# Nanobody substitutions against a DUF86 domain-containing protein

The target, a DUF86 domain-containing protein or one domain of it: MKNDLLYVSNIQESIEAIESYTLEGKETFMQTRMIQDAVIRNFEVIGEATKRLSPEFRANLALFRYYCP

The starting nanobody (VHH): QVQLVESGGGLVQAGGSLRLSCAASGSISGVKRTGWYRQAPGKQRELVATIISDGSTLYADSVKGRFTISRDNAKNTVYLQMNSLKPEDTAVYYCRHYLKRGRSIQSYWGQGTQVTVSS

Computed backbone of the complex, before any changes:
């Protein structure tokens, strides 16, 4: 579906944001509310975008995992 | 290697404004995150503002609405605009860049710039 590329882009951007916010590790994350809030918000974006992916796209992702260990 | 130089600190009256600069002197290709931290005497260093590579920003509650972090990619400089300053903002302010080199994370600190807010 044409919309699947938009949802994948949102997922990728949110994963990259989570990585950038958590560079200092678990202890800083647990002690820093603004980082926690940002990470939670990005997981919500990932979850919503994932729910909107078409079944066809999900099948292609499974095939990609198979070839890309 | 990257050297970071903070500037723009000083003495200012409560309610005033300052703009801090964090200029990089070496390659910062691949910087994933920049943060401004502050440390008041007798206190632990704390993160007050951060900007990531997509331009998204976060602020500590104590500075939200008063401080703005921004990045000028052409000048390899990150700024902290501090408005409505309070005596509680008195601290040494440090910038820190985070880079991802392969699987490892490297970060660099500046030397710090003093901000003193008088009542």
């Amino acid at each position: 579906m044409k919309n699947d590329l938009l949802y994948v882009s949102n997922i990728q951007e949110s994963i990259e944001a989570i990585e950038s916010y958590t560079l200092e590790g678990k202890e800083t994350f647990m002690q820093t509310r603004m980082i926690q809030d940002a990470v939670i918000r990005n997981f919500e974006v990932i979850g919503e975008a994932t729910k909107r992916l078409s079944p066809e796209f999900r099948a292609n992702l499974a095939l990609f995992r198979y070839y890309c260990p | 290697q990257v050297q970071l130089v903070e500037s723009g600190g000083g003495l200012v009256q409560a309610g005033g404004s300052l703009r801090l600069s964090c200029a990089a002197s070496g390659s910062i290709s691949g910087v994933k995150r920049t943060g401004w931290y502050r440390q008041a005497p007798g206190k632990q260093r704390e993160l007050v503002a951060t900007i990531i590579s997509d331009g998204s920003t976060l602020y500590a509650d104590s500075v939200k609405g008063r401080f703005t972090i921004s990045r000028d990619n052409a000048k390899n400089t990150v700024y902290l605009q501090m408005n409505s300053l309070k005596p509680e903002d008195t601290a040494v302010y440090y910038c820190r860049h985070y880079l991802k080199r392969g699987r490892s994370i490297q970060s660099y600190w500046g030397q710090g710039t003093q901000v003193t807010v008088s009542s």

The site takes in target A17, S20, Y21, T22, R33, M34, I35, A38 and R41 in helices, and L23 and E24 in a loop. Numbering is sequential along each chain, rather than following an antibody scheme.

All structures and binding effects here are computed; none is measured. Every substitution is made in the binder's running best, initially the starting nanobody, which has no reliably modelled position on the target.

## Design 1: I105V

Problem: Is the I105V variant predicted to bind better or worse than the running best?

Solution: Neither; about the same. Valine shortens this CDR3 side chain by one carbon. Neither version docks convincingly, so there are no contacts to compare, and I105 stays.

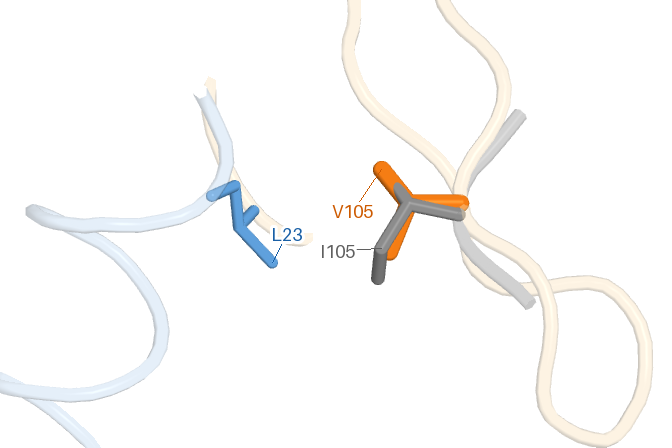
I105V beside target L23, with the old side chain gray, the new one orange and target residues blue. Throughout, dashed lines are the polar contacts of just the one model drawn; the discussion ignores those that don't recur across predictions.

## Design 2: R33H

Problem: Is the R33H variant predicted to be worse at binding than the running best?

Solution: Yes, it is worse. Histidine replaces a long, positive CDR1 side chain with a shorter, mostly neutral ring. With both poses uncertain, contacts cannot explain the loss. Binder R33 stays.

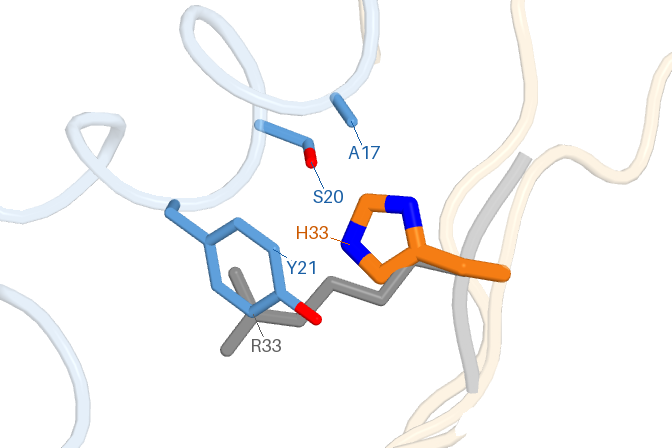
R33H with target A17, S20 and Y21, the old binder laid onto the new pose.

## Design 3: S56L

Problem: Does the S56L variant bind less well than the running best in the prediction?

Solution: Yes, less well. Leucine removes a CDR2 hydroxyl and adds nonpolar bulk. Either could matter, but neither binder settles on the target. S56 stays.

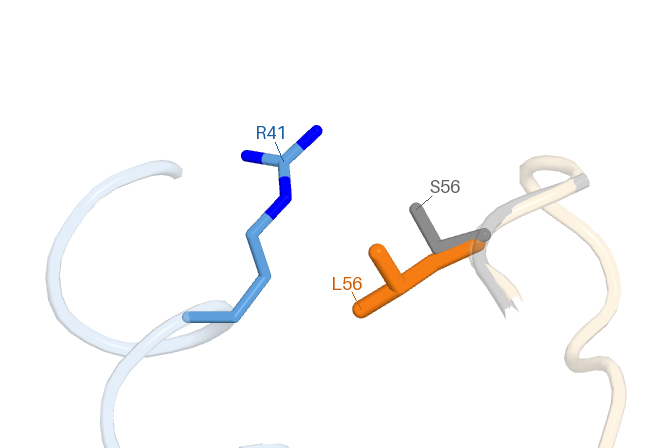
S56L with target R41, the old binder laid onto the new pose.

## Design 4: L58P/I105S

Problem: Does L58P/I105S disrupt the binder's modelled association with the target?

Solution: Yes, predicted association is poorer. Proline constrains the CDR2 backbone, while serine makes a CDR3 position small and polar. The placement remains unresolved, and neither substitution can be singled out. Both are dropped.

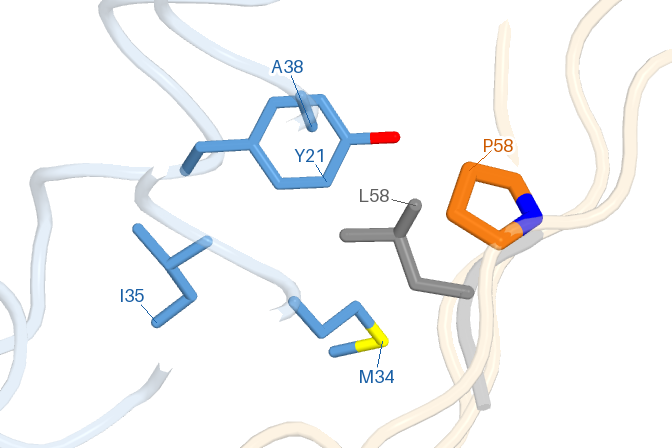
L58P with target Y21, M34, I35 and A38.

## Design 5: K32L/R33N

Problem: What would you expect if K32L/R33N were applied to the binder?

Solution: Expect roughly unchanged binding. CDR1 loses two positive charges, yet there is still no dependable pose, so this says little about what the target prefers. Neither substitution is kept.

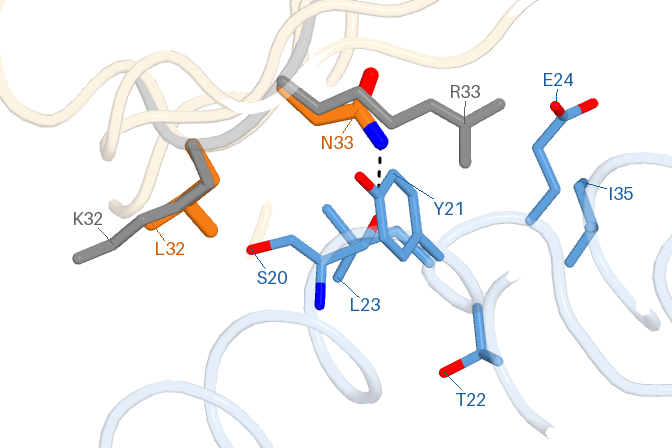
K32L/R33N with target S20, Y21, T22, L23, E24 and I35.

## Design 6: S56N/L58F

Problem: Would the S56N/L58F variant be predicted to bind better or worse than the running best?

Solution: Worse. Both CDR2 side chains grow, one into an amide and the other into an aromatic ring. No trustworthy complex shows which is responsible, and the starting nanobody remains the running best.

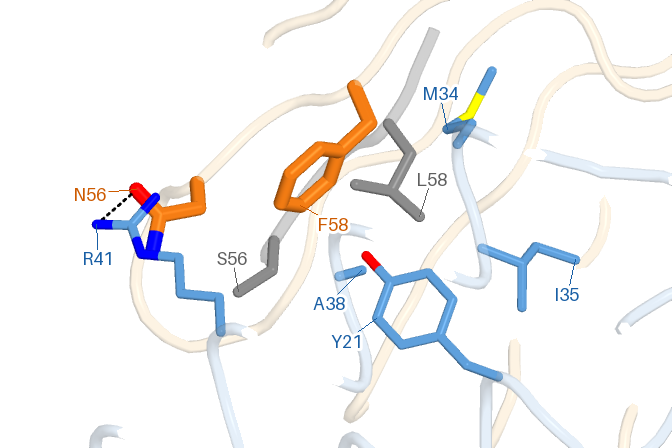
S56N/L58F with target Y21, M34, I35, A38 and R41.

## Design 7: L58A

Problem: Is the L58A variant computed to be worse at binding than the running best?

Solution: No, it is far better. A well-defined pose now appears, with A58 in CDR2 lightly brushing target Y21, M34 and A38. Such slight contact suggests that the gain comes from removing an obstruction: a methyl group may fit where leucine keeps the surfaces apart. L58A becomes the running best.

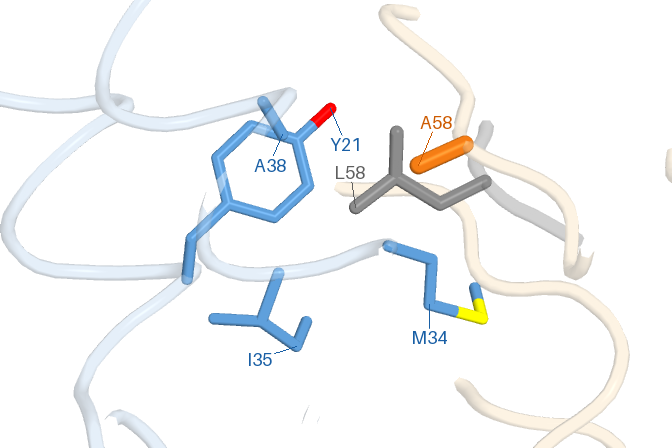
L58A with target Y21, M34, I35 and A38.

## Design 8: I105L

Problem: Is the I105L variant predicted to bind less well than the running best?

Solution: No, about as well. Isoleucine and leucine both rest against target L23 from CDR3. This hydrophobic contact seems indifferent to where the side chain branches. I105 stays.

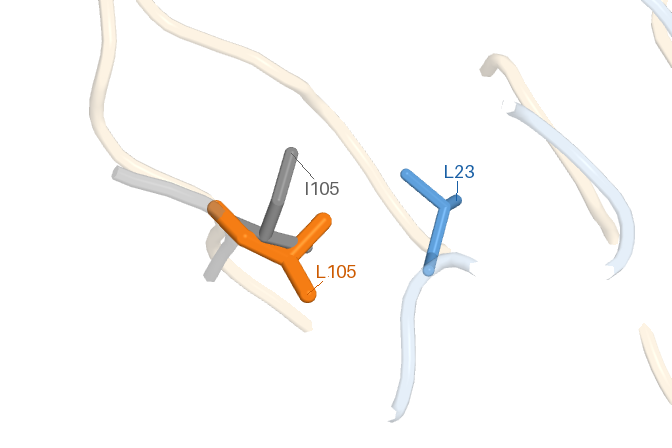
I105L beside target L23.

## Design 9: R33S

Problem: Does R33S disrupt the predicted association with the target?

Solution: No, it is essentially unaffected. Binder R33 in CDR1 forms a salt bridge with target E24 and a hydrogen bond to the target Y21 backbone; serine only grazes target S20 and L23. New hydrogen bonds may compensate, from binder Y37 to target E24 and from the binder T57 backbone to target Y21. The arginine is retained.

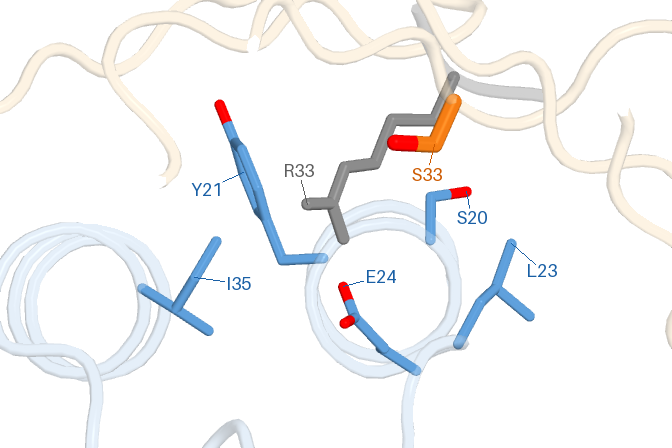
R33S with target S20, Y21, L23, E24 and I35.

## Design 10: I52T/Y59A

Problem: What would you expect from applying I52T/Y59A to the binder?

Solution: Expect weaker binding. In CDR2, I52 lies against target A17, S20 and Y21, whereas the smaller, more polar threonine loses A17. Position 59 skims target M34 either way.

Elsewhere, binder R33 trades its hydrogen bond to the target Y21 backbone for packing against that residue, and binder Y98 loses target L23. Binder S56 gains hydrogen bonds to target Y21. Reduced hydrophobic contact may explain the decline, but the substitutions are not tested separately. Both are dropped.

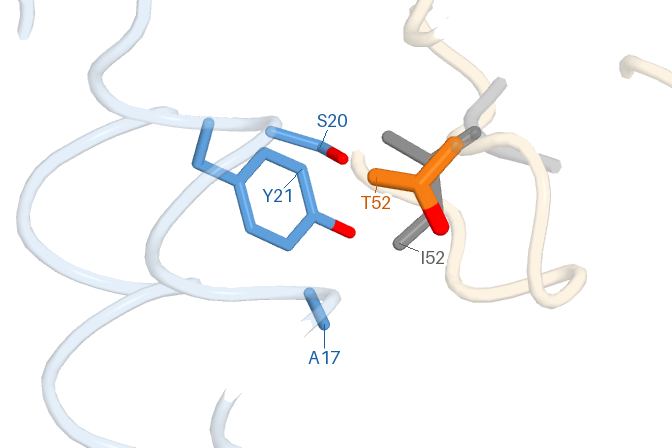
I52T with target A17, S20 and Y21.

## Design 11: T50W

Problem: Does the prediction have T50W binding better or worse than the running best?

Solution: Far worse. T50 in CDR2 sits against target Y21 and M34, and with tryptophan the binder no longer finds a reliable placement. The large indole probably cannot fit in the space that threonine fills. T50 stays.

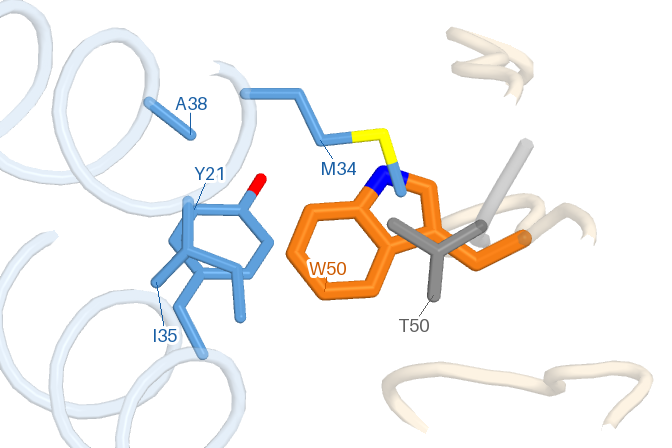
T50W with target Y21, M34, I35 and A38.

## Design 12: D54S/L99I

Problem: Is the D54S/L99I variant predicted to be worse at binding than the running best?

Solution: No, it is better. D54 in CDR2 just reaches target E13 and A17, while serine makes no lasting contact. Neither leucine nor isoleucine at CDR3 position 99 steadily engages the target. Hydrogen bonds appear from binder Y37 to target E24, and from binder S56 and the T57 backbone to target Y21.

Removing a negative charge near target E13 may help, though neither substitution can take the credit alone. Both join L58A in the running best.

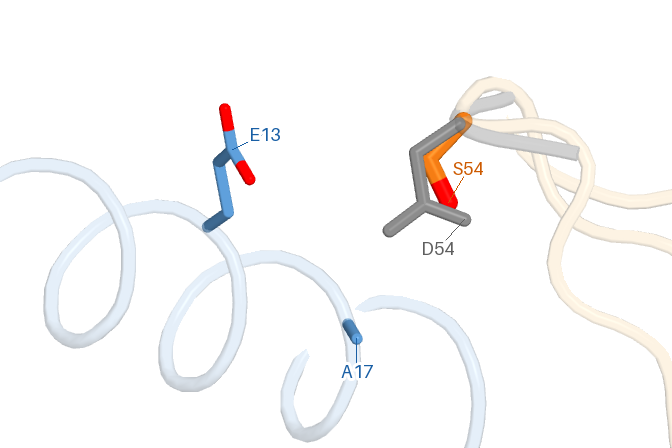
D54S with target E13 and A17.

## Design 13: A58F

Problem: Is the A58F variant expected to bind less well than the running best?

Solution: Yes, far less well. A58 now nestles against target Y21, and phenylalanine leaves the pose undetermined. Together with the gain from L58A, this suggests that CDR2 has very little room here. A58 stays.

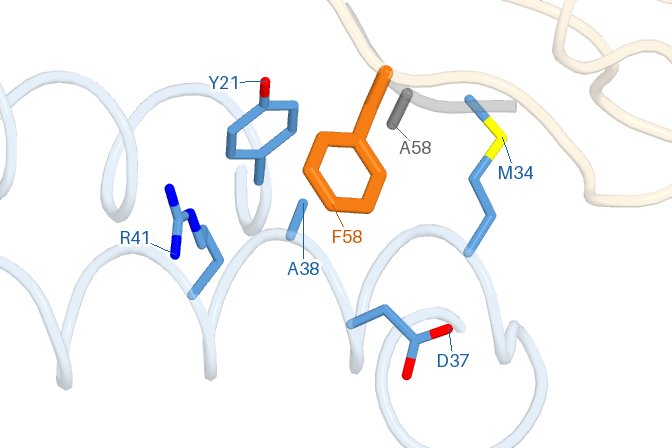
A58F with target Y21, M34, D37, A38 and R41.

## Design 14: Y98F

Problem: Does Y98F disrupt the computed association with the target?

Solution: No, predicted association improves. Both CDR3 rings lie against target L23 and E24, but only tyrosine hydrogen-bonds to E24. The contacts alone do not explain the gain. Perhaps the hydroxyl costs more to take out of water than its bond repays, since binder Y37 already bonds to that glutamate. Y98F joins the running best.

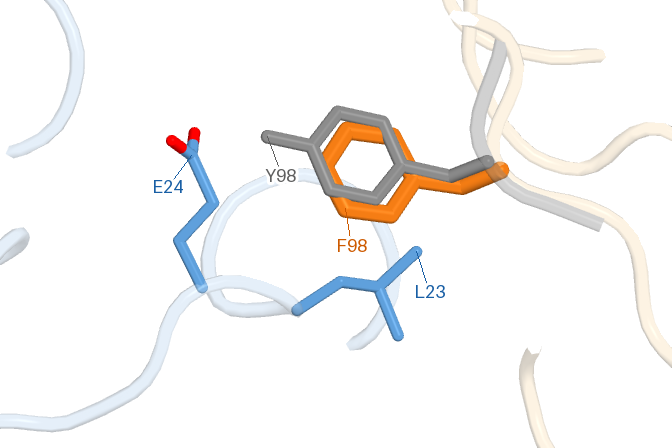
Y98F with target L23 and E24.

## Design 15: S56I

Problem: What would you expect if the binder carried S56I?

Solution: Expect much weaker binding. S56 in CDR2 hydrogen-bonds to target Y21 through both backbone and side chain; isoleucine makes only glancing contact with target Y21 and N42. Binder T50 also loses its packing on target Y21, and the binder T57 backbone loses its bonds to target Y21 and R41.

Binder R33 gains a bond to the target S20 backbone and binder A58 meets target M34, but these do not compensate. A small polar residue seems to keep CDR2 seated, consistent with the S56L result. S56 stays.

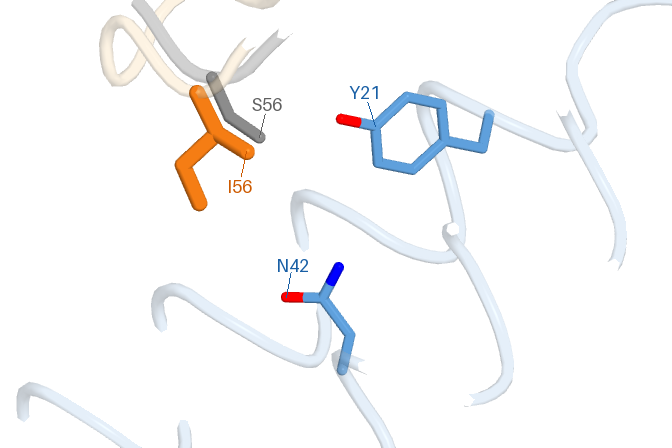
S56I with target Y21 and N42.

## Design 16: T57L/Y59I

Problem: Would T57L/Y59I make predicted binding better or worse than in the running best?

Solution: Neither; about the same. CDR2 position 57 keeps its hydrogen bonds to target Y21 and R41, presumably because its backbone makes them. Position 59 remains at the fringe of target M34, and binder R33 adds a bond to the target S20 backbone. Neither substitution is carried forward.

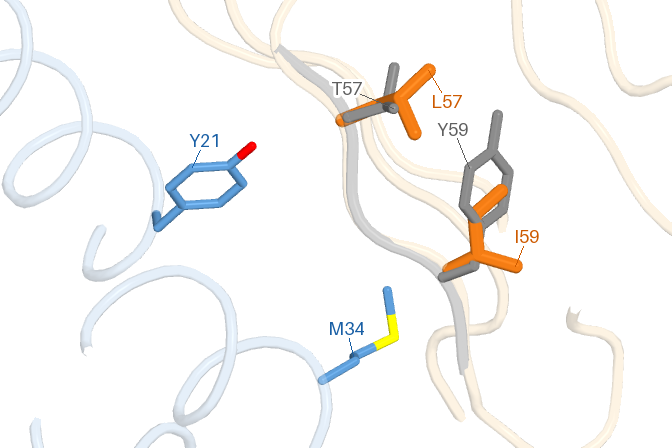
T57L/Y59I with target Y21 and M34.

## Design 17: F98E

Problem: Is the F98E variant modelled as worse at binding than the running best?

Solution: Yes, far worse. F98 in CDR3 covers target L23 and E24. Glutamate still meets L23 but brings a negative charge close to E24. Repulsion and the loss of the ring probably outweigh the new packing of binder R33 and R96 against target E24. F98 stays.

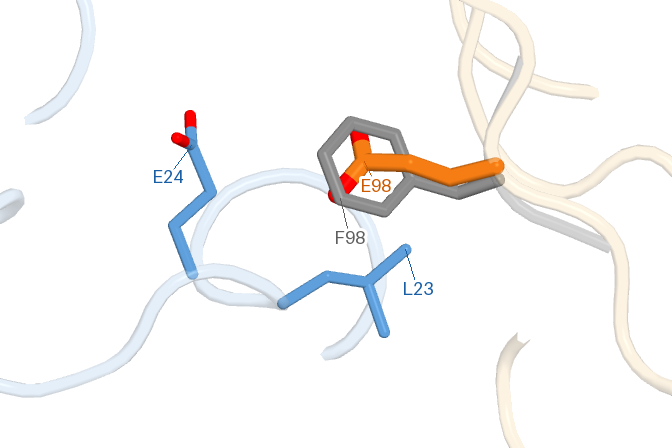
F98E with target L23 and E24.

## Design 18: I52Y/F98R

Problem: Is the I52Y/F98R variant predicted to bind less well than the running best?

Solution: Yes, far less well. I52 in CDR2 contacts target A17, S20 and Y21, and F98 in CDR3 contacts target L23 and E24; with both replaced, no credible pose remains. Tyrosine may be too bulky, or arginine a poor replacement for the ring despite the nearby acid. The effects cannot be separated, and both substitutions are dropped.

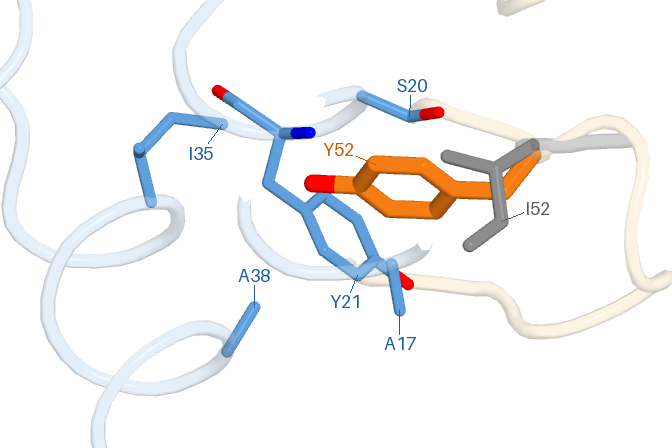
I52Y with target A17, S20, Y21, I35 and A38, the variant laid onto the earlier design's pose.

## The final design

The overall best is design 14, which carries D54S/L58A/Y98F/L99I. It has a confidently modelled interface and is predicted to bind far better than the start.

Its sequence: QVQLVESGGGLVQAGGSLRLSCAASGSISGVKRTGWYRQAPGKQRELVATIISSGSTAYADSVKGRFTISRDNAKNTVYLQMNSLKPEDTAVYYCRHFIKRGRSIQSYWGQGTQVTVSS

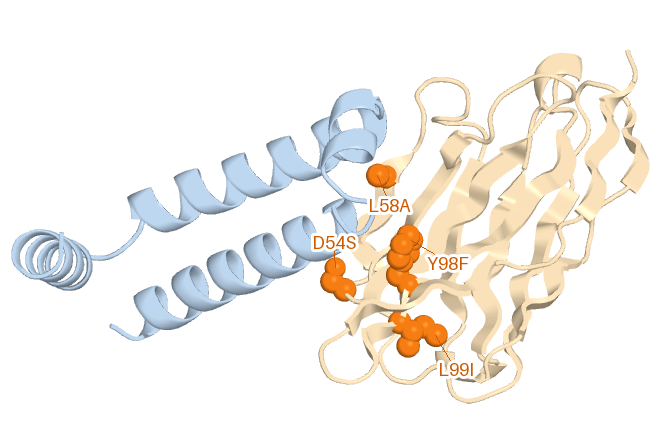
The whole final complex, with the target pale blue, the binder pale orange and side chains that differ from the start as orange spheres.

## What this target wants from a binder

Around target Y21, the predictions favor a close-fitting CDR2. That means compact T50, hydrophobic I52 reaching target A17 and S20, small polar S56, and alanine at 58. Binder position 57 bonds to target Y21 and R41 through its backbone, so its side chain appears flexible in choice, as does that of 59.

At target L23, they favor nonpolar partners: phenylalanine at binder 98 and isoleucine or leucine at 105. Target E24 receives salt bridges from binder R33 and R96 and a hydrogen bond from framework Y37, although serine does about as well at binder 33. Framework L47 rests against target M34 and I35. Binder L47, Y37 and R96 are never varied, so their roles are inferred from the model alone.

The predictions argue against bulk at binder 50 or 58, larger hydrophobic residues at 56, and a negative charge at 98 beside target E24. They also favor D54S/L99I, which removes an acid near target E13, but only as a pair.